# Designing a minibinder for translation initiation factor 6

The target is translation initiation factor 6 from Sulfurisphaera tokodaii.

Target sequence: MIIDKLTIFGTDNIGIYIFTNDKYTIVPKNLDVETIQKIQETFKTEIIQTTIAKSFLIGIFVAGNNNVILLPRNVDDEEVKKIKDIARDVRVEILDIRPTALGNIILTNSYGALIYPELSSIEFKKIKESLQIDNIEKGSIANIITVGSVGVITDKAGLVHIDTTEEELDKLSKLFRVKIDTGTVNFGSAFIHSGLIANRNGVLVGSATTGPEILRIQRAFSD

Starting 64-residue minibinder: MKFSEKIEKIAKKMDPELREELRVMLSDFLGQSDHAIKEILSVIAEDGGLNESIRKAAKEILES

Co-folded model of the target and the binder:
Amino acid sequence: MIIDKLTIFGTDNIGIYIFTNDKYTIVPKNLDVETIQKIQETFKTEIIQTTIAKSFLIGIFVAGNNNVILLPRNVDDEEVKKIKDIARDVRVEILDIRPTALGNIILTNSYGALIYPELSSIEFKKIKESLQIDNIEKGSIANIITVGSVGVITDKAGLVHIDTTEEELDKLSKLFRVKIDTGTVNFGSAFIHSGLIANRNGVLVGSATTGPEILRIQRAFSD
Amino acid sequence: MKFSEKIEKIAKKMDPELREELRVMLSDFLGQSDHAIKEILSVIAEDGGLNESIRKAAKEILES
Repeated sequence: MIIDKLTIFGTDNIGIYIFTNDKYTIVPKNLDVETIQKIQETFKTEIIQTTIAKSFLIGIFVAGNNNVILLPRNVDDEEVKKIKDIARDVRVEILDIRPTALGNIILTNSYGALIYPELSSIEFKKIKESLQIDNIEKGSIANIITVGSVGVITDKAGLVHIDTTEEELDKLSKLFRVKIDTGTVNFGSAFIHSGLIANRNGVLVGSATTGPEILRIQRAFSD
Repeated sequence: MKFSEKIEKIAKKMDPELREELRVMLSDFLGQSDHAIKEILSVIAEDGGLNESIRKAAKEILES
């Protein structure tokens, strides 16, 4: 398990720029070679350099797990083609729902999903059909309805908002079928998604993340 | 005025769909410091791929 620090485009909020699963990592254009190399060495994935909706905010717009990459309704056709040409071992699907910041509204691994609750029944059904999993619910974490913003969950482990109760953690662990812990990133931020990217092979955290925070992250994602 | 109040003041002038888009995009930062909020707003304002109304709203919030 590799745990390392990263700064991208001068920010410690690295998670707004990166999506990863255990097979593929999507990053914006114009990252330097050293940054791409660190990402590849940490996650051990194929790297896809692109925009989403002509934006560099990959981590905000993209959601998914080891089975599917979900793209927002405003994705460009050339972006979809580029992703599909590389990511041949996962489904790539466009979600035709009102919100486009999928990374902030969909928290998922291969076993379960927690979804932003202010969606219509039709929109929820579209997400369920795209994920093809039965363990899917609407909800919040620590009273925050943008559930993707406050957690990172892999097929092995997860970390969520520091104010998540033990009762919530038990429910989340059953939903996602992995052990889930609480923590902070970037010197006290509870908004895990913006400061942390993880897969089964490693974790990248924003460079403001402290030693005590890293120890908690290591405990959550190791073993 | 706090950045969260500035954001809501500007957002209420927007079409409801774009208002929701902006709020969800900013959700990673609304509980964070003013510096973090300014940082994401600057990123949004300068991102040429984003909707013009969203970029303009981000710029207006930064300037208020």

The target's site combines helices and loops. It offers hydrophobic side chains (I16, L57, I60, F61, I105, F191), polar ones (T11, N13, S55, T100, N104, Y116, T146, S149) and basic ones (K54, R73, R98). All structures and binding outcomes here are predictions from a modeled interface, not measurements. Each mutant is built on, and compared with, the best design so far, called the parent.

## 1. S27Y + V43Y

What do tyrosines in binder helices 2 and 3 do?

Result: The mutant scores far below the parent. Binder S27 originally hydrogen-bonds to target N104, T146 and S149, while V43 rests against target L57. The mutant cannot be placed reliably on the target. Crowding by the rings is plausible, but neither substitution can be singled out.

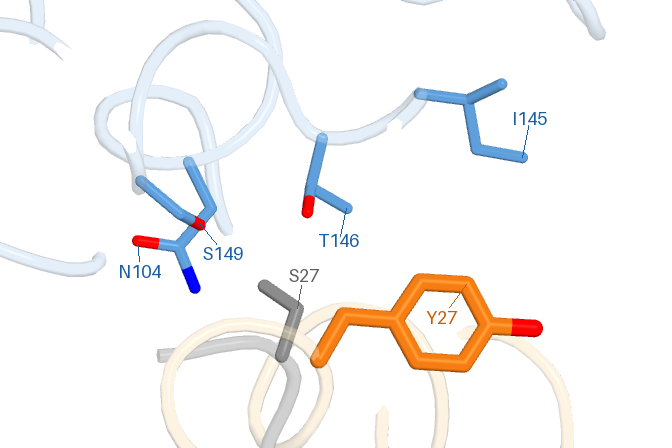
S27Y near target N104, T146 and S149, with the old side chain gray, the new one orange and target residues blue. The close-ups each come from a single predicted structure, whose polar contacts are dashed; only those that persist from model to model count as bonds in the text.

## 2. E39Q + L50Y

How does a neutral amide in helix 3 fare alongside a loop tyrosine?

Result: Predicted binding is about unchanged. Binder Y50 keeps leucine's contact with target F61 and also reaches L57, while Q39 gives up glutamate's hydrogen bonds to target T11 and N13. Gain and loss may cancel. The parent stays.

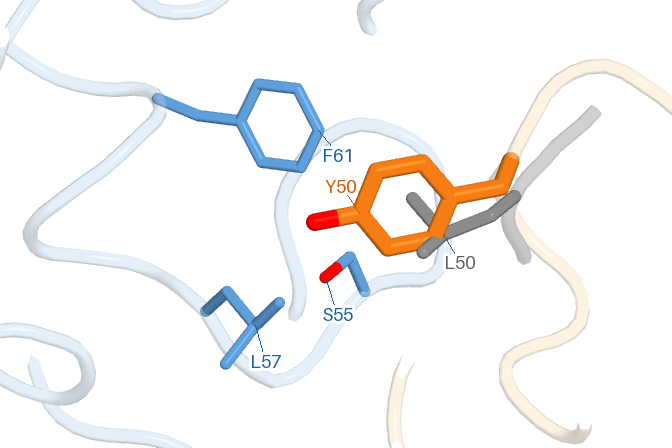
L50Y with target S55, L57 and F61.

## 3. E39Q + G49M

What if E39Q comes with a loop methionine instead?

Result: The mutant scores level with the parent and is not kept. Binder Q39 retains a hydrogen bond to target T11, and M49 lies against target K54, which glycine only grazes. The added packing brings no net benefit in this pairing.

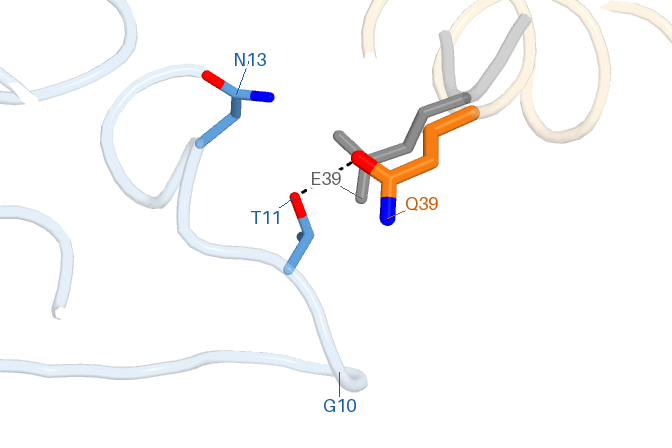
E39Q with target G10, T11 and N13.

## 4. L18D + E21N

What follows from placing aspartate and asparagine in helix 2?

Result: The pair is predicted to weaken binding. Binder E21 forms a salt bridge with target R73 and both packs against and hydrogen-bonds to T100. The shorter, neutral N21 keeps only a bond to the T100 backbone. Position 18 has no stable target contact, but replacing its leucine with a charge could disturb the binder's fold.

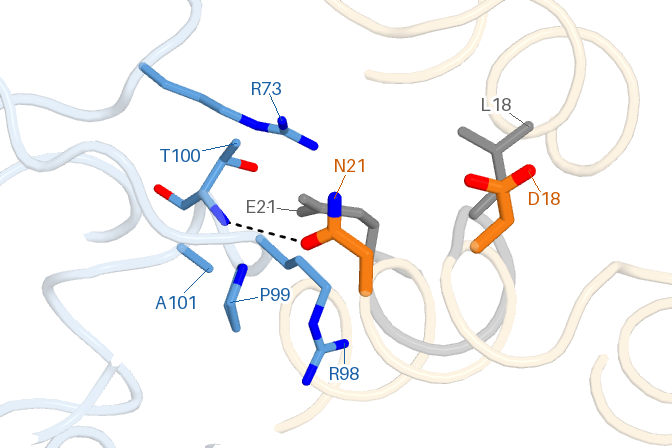
E21N and L18D with target R73, R98 and T100.

## 5. A36G

Does removing a methyl group from helix 3 matter?

Result: This mutant is a better predicted binder and becomes the parent. Neither residue at 36 contacts the target consistently, so direct contacts do not explain the gain. Elsewhere, binder E20 settles against target Y116, Q32 hydrogen-bonds to target N13, and the D28 backbone bonds to target S194, while S27 releases target N104. A small shift in the binder's seating may be responsible.

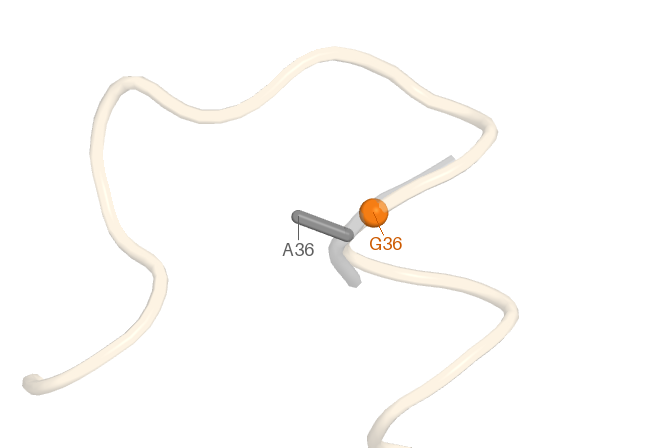
A36G, with no target residue near enough to be drawn.

## 6. E21N

How does asparagine at 21 fare alone?

Result: It scores about the same as the parent, which stays. Binder E21's hydrogen bond and packing with target T100 give way to glancing contact with R98, P99 and T100. Glutamate seems dispensable, which points toward L18D as the problem in mutant 4, although the parents differ.

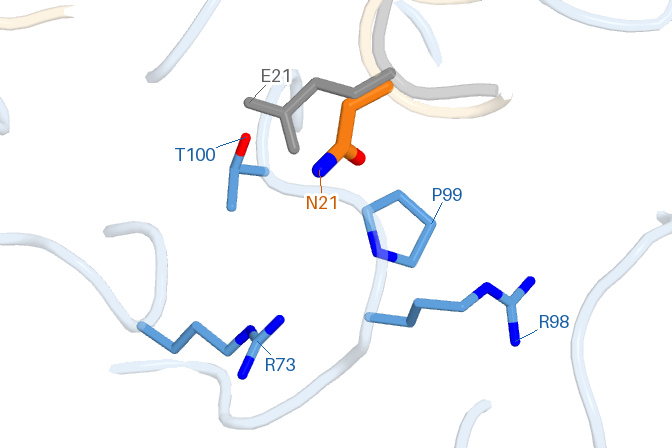
E21N with target R73, R98, P99 and T100.

## 7. Q32Y + G49Q

What happens when two binder loop residues grow?

Result: The mutant is a far poorer predicted binder. Y32 keeps the hydrogen bond to target N13, adds one to N186 and leans on S189, while binder Q49 meets target K54. However, binder E21, M25 and D47 lose their packing against target T100, F61 and S55, respectively. The added bulk may displace the rest of the interface.

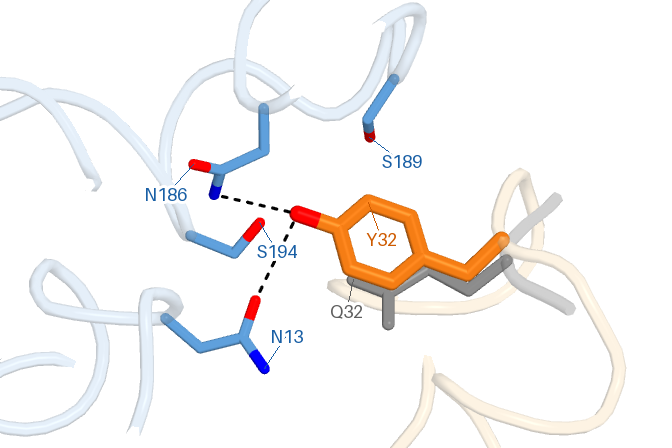
Q32Y with target N13, N186, S189 and S194.

## 8. E21Q

What if position 21 keeps its length but loses its charge?

Result: Predicted binding holds steady, and the parent is retained. Binder Q21 loses the hydrogen bond to target T100 and only brushes R73, R98 and T100. As with asparagine, the negative charge appears unnecessary despite the nearby arginines.

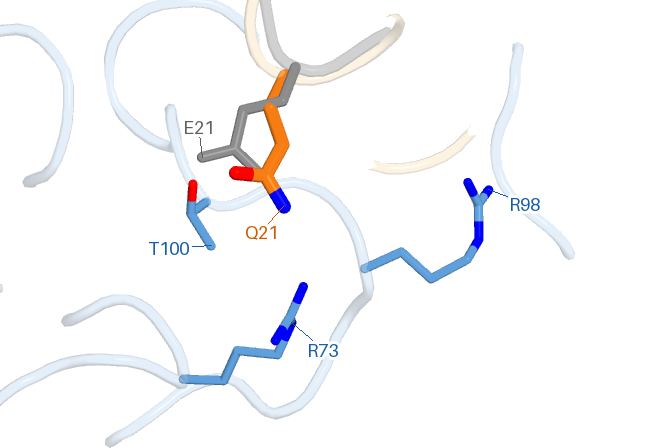
E21Q with target R73, R98 and T100.

## 9. I40V

What is the effect of trimming an isoleucine in helix 3?

Result: The mutant scores below the parent. Both side chains merely graze target I16, and the binder's D28 backbone loses its hydrogen bond to target S194. Local contacts explain little; isoleucine may support the binder's own packing.

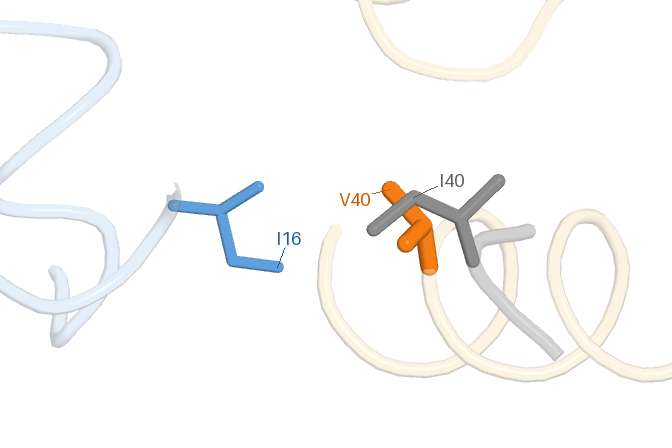
I40V with target I16.

## 10. D28Q + V43T

How do a loop glutamine and a helix 3 threonine compare with the parent?

Result: The pair scores about the same and is not carried forward. Binder D28 hydrogen-bonds to target S149 and H193. Q28 bonds instead to target N104 and the S194 backbone, apparently an even trade. Binder T43, similar in size to valine, likewise only skims target Y17 and L57.

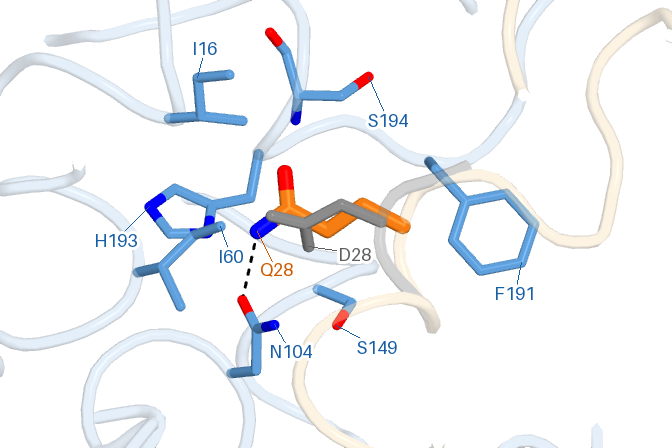
D28Q with target N104, S149, H193 and S194.

## 11. V43Y

What does tyrosine at 43 do by itself?

Result: It is predicted to weaken binding. Where valine makes slight contact, binder Y43 presses against target S55, F56 and L57 and hydrogen-bonds to S55 and the F56 backbone. Yet the bonds gained with A36G, from the binder's D28 backbone to target S194 and from Q32 to target N13, disappear. The large ring may shift the binder, so more local contact need not help.

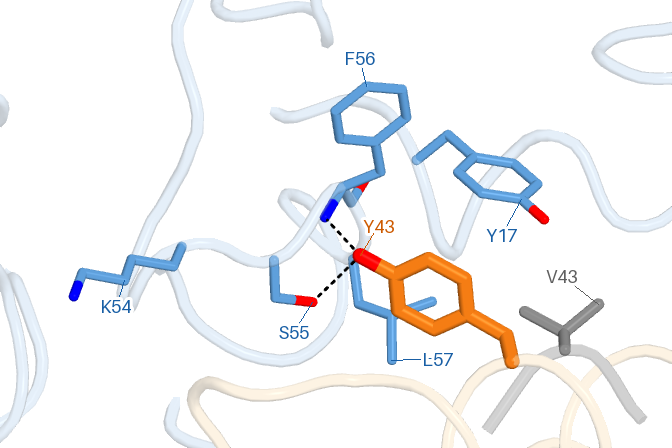
V43Y with target Y17, S55, F56 and L57.

## 12. E21N + D28P

What happens when E21N joins a proline just after helix 2?

Result: The mutant scores above the parent and replaces it. Binder P28 gives up aspartate's hydrogen bonds and sits against target S149 and F191, while N21 makes only light contact around target T100. Since E21N alone is neutral on this parent, D28P is the likely contributor. Proline may stiffen the loop, suit the aromatic F191 and avoid the cost of burying a charge.

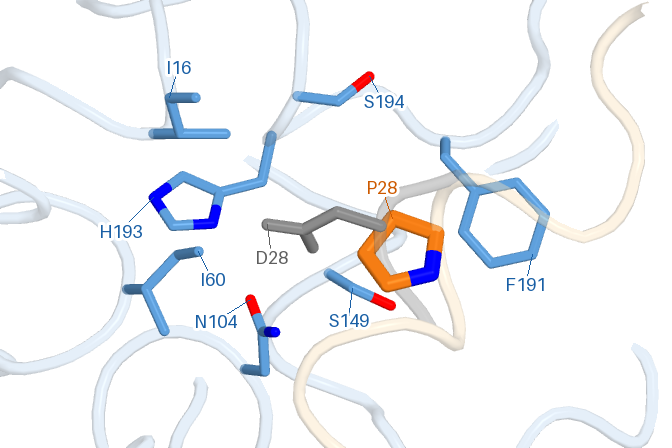
D28P with target S149, F191, H193 and S194.

## 13. D47H

How does histidine fare in the loop after helix 3?

Result: This mutant is a poorer predicted binder. Binder D47 hydrogen-bonds to target S55 and the F56 backbone. H47 instead rests on F56 and bonds to S55 through its own backbone. The bulkier ring may fit this target loop less well.

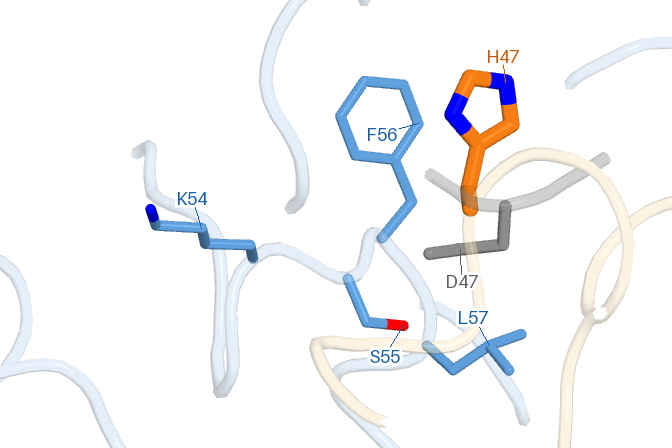
D47H with target K54, S55, F56 and L57.

## 14. Q32H + G49W

What do aromatic rings at loop positions 32 and 49 do?

Result: They are predicted to weaken binding greatly. Binder H32 trades the hydrogen bond to target N13 for contact with F191, and W49 lies against target K54. In binder helix 2, E20 loses its salt bridge to target R98 and its packing with Y116, and V24 leaves target T146. As in mutant 7, larger loop residues may unseat other contacts, though neither substitution is isolated.

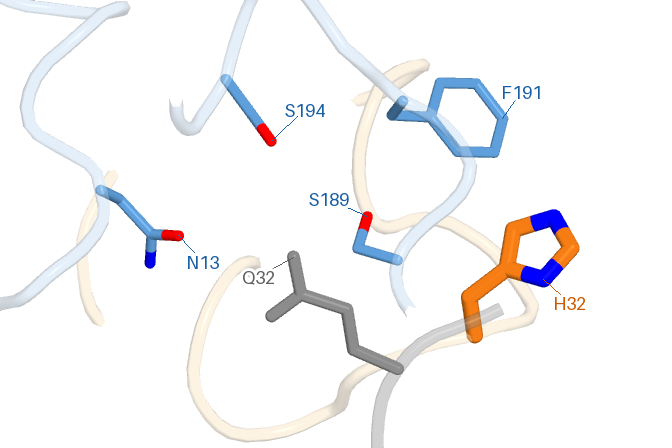
Q32H with target N13, S189, F191 and S194.

## 15. V24L + D47N

What comes of a longer hydrophobic residue in helix 2 and an amide at 47?

Result: The pair is predicted to strengthen binding, and both substitutions are kept. Binder L24 retains valine's packing with target I105 and Y116 and its backbone bond to N104, and reaches P99 in place of T146. Binder N47 loses aspartate's hydrogen bonds and only grazes target K54. Leucine plausibly fills the hydrophobic patch better, but the two effects cannot be separated. Binder E20 again loses its salt bridge to target R98, so that loss alone is unlikely to explain mutant 14.

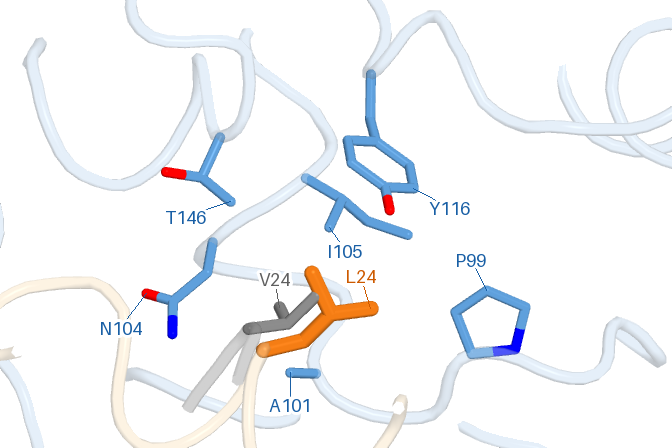
V24L with target P99, N104, I105, Y116 and T146.

## The final design

The best design carries E21N + V24L + D28P + A36G + D47N. It scores far above the start, and its interface is modeled with confidence.

Final sequence: MKFSEKIEKIAKKMDPELRENLRLMLSPFLGQSDHGIKEILSVIAENGGLNESIRKAAKEILES

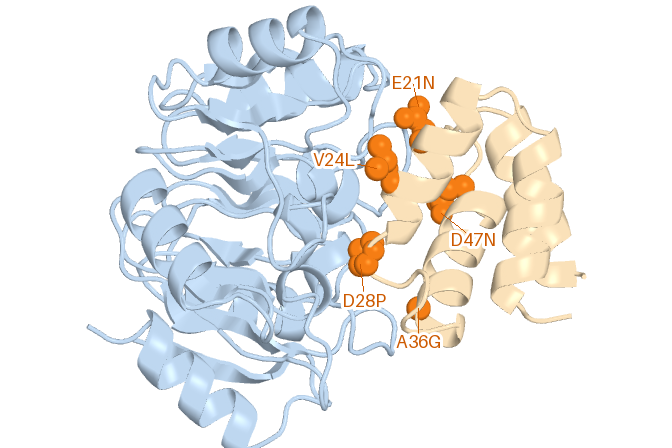
The final complex, with the target pale blue, the binder pale orange and side chains that differ from the start as orange spheres.

## What this target wants

The predictions favor nonpolar packing from binder helix 2 and the following loop: leucine at 24 against target P99, I105 and Y116, and proline at 28 against target N104 and F191. Both arrive in paired substitutions, so their individual value is inferred. Binder M25, F29, I40, V43 and L50 cover the target's hydrophobic I16, L57, I60 and F61.

Polar residues complete the modeled interface. Binder E17 pairs with target R73, E20 bonds to target Y116, and E39 to target T11, N13 and Y17. Binder position 21 accepts glutamate or either amide, and 47 accommodates aspartate or, alongside L24, asparagine. Glycine is favored over alanine at 36, apparently indirectly.

The predictions disfavor valine at 40, tyrosine at 43 and histidine at 47. Paired substitutions also caution against tyrosine at 27, aspartate at 18, and enlarging 32 and 49 together. Overall, they favor side chains that fit the whole interface over those that simply add local contacts.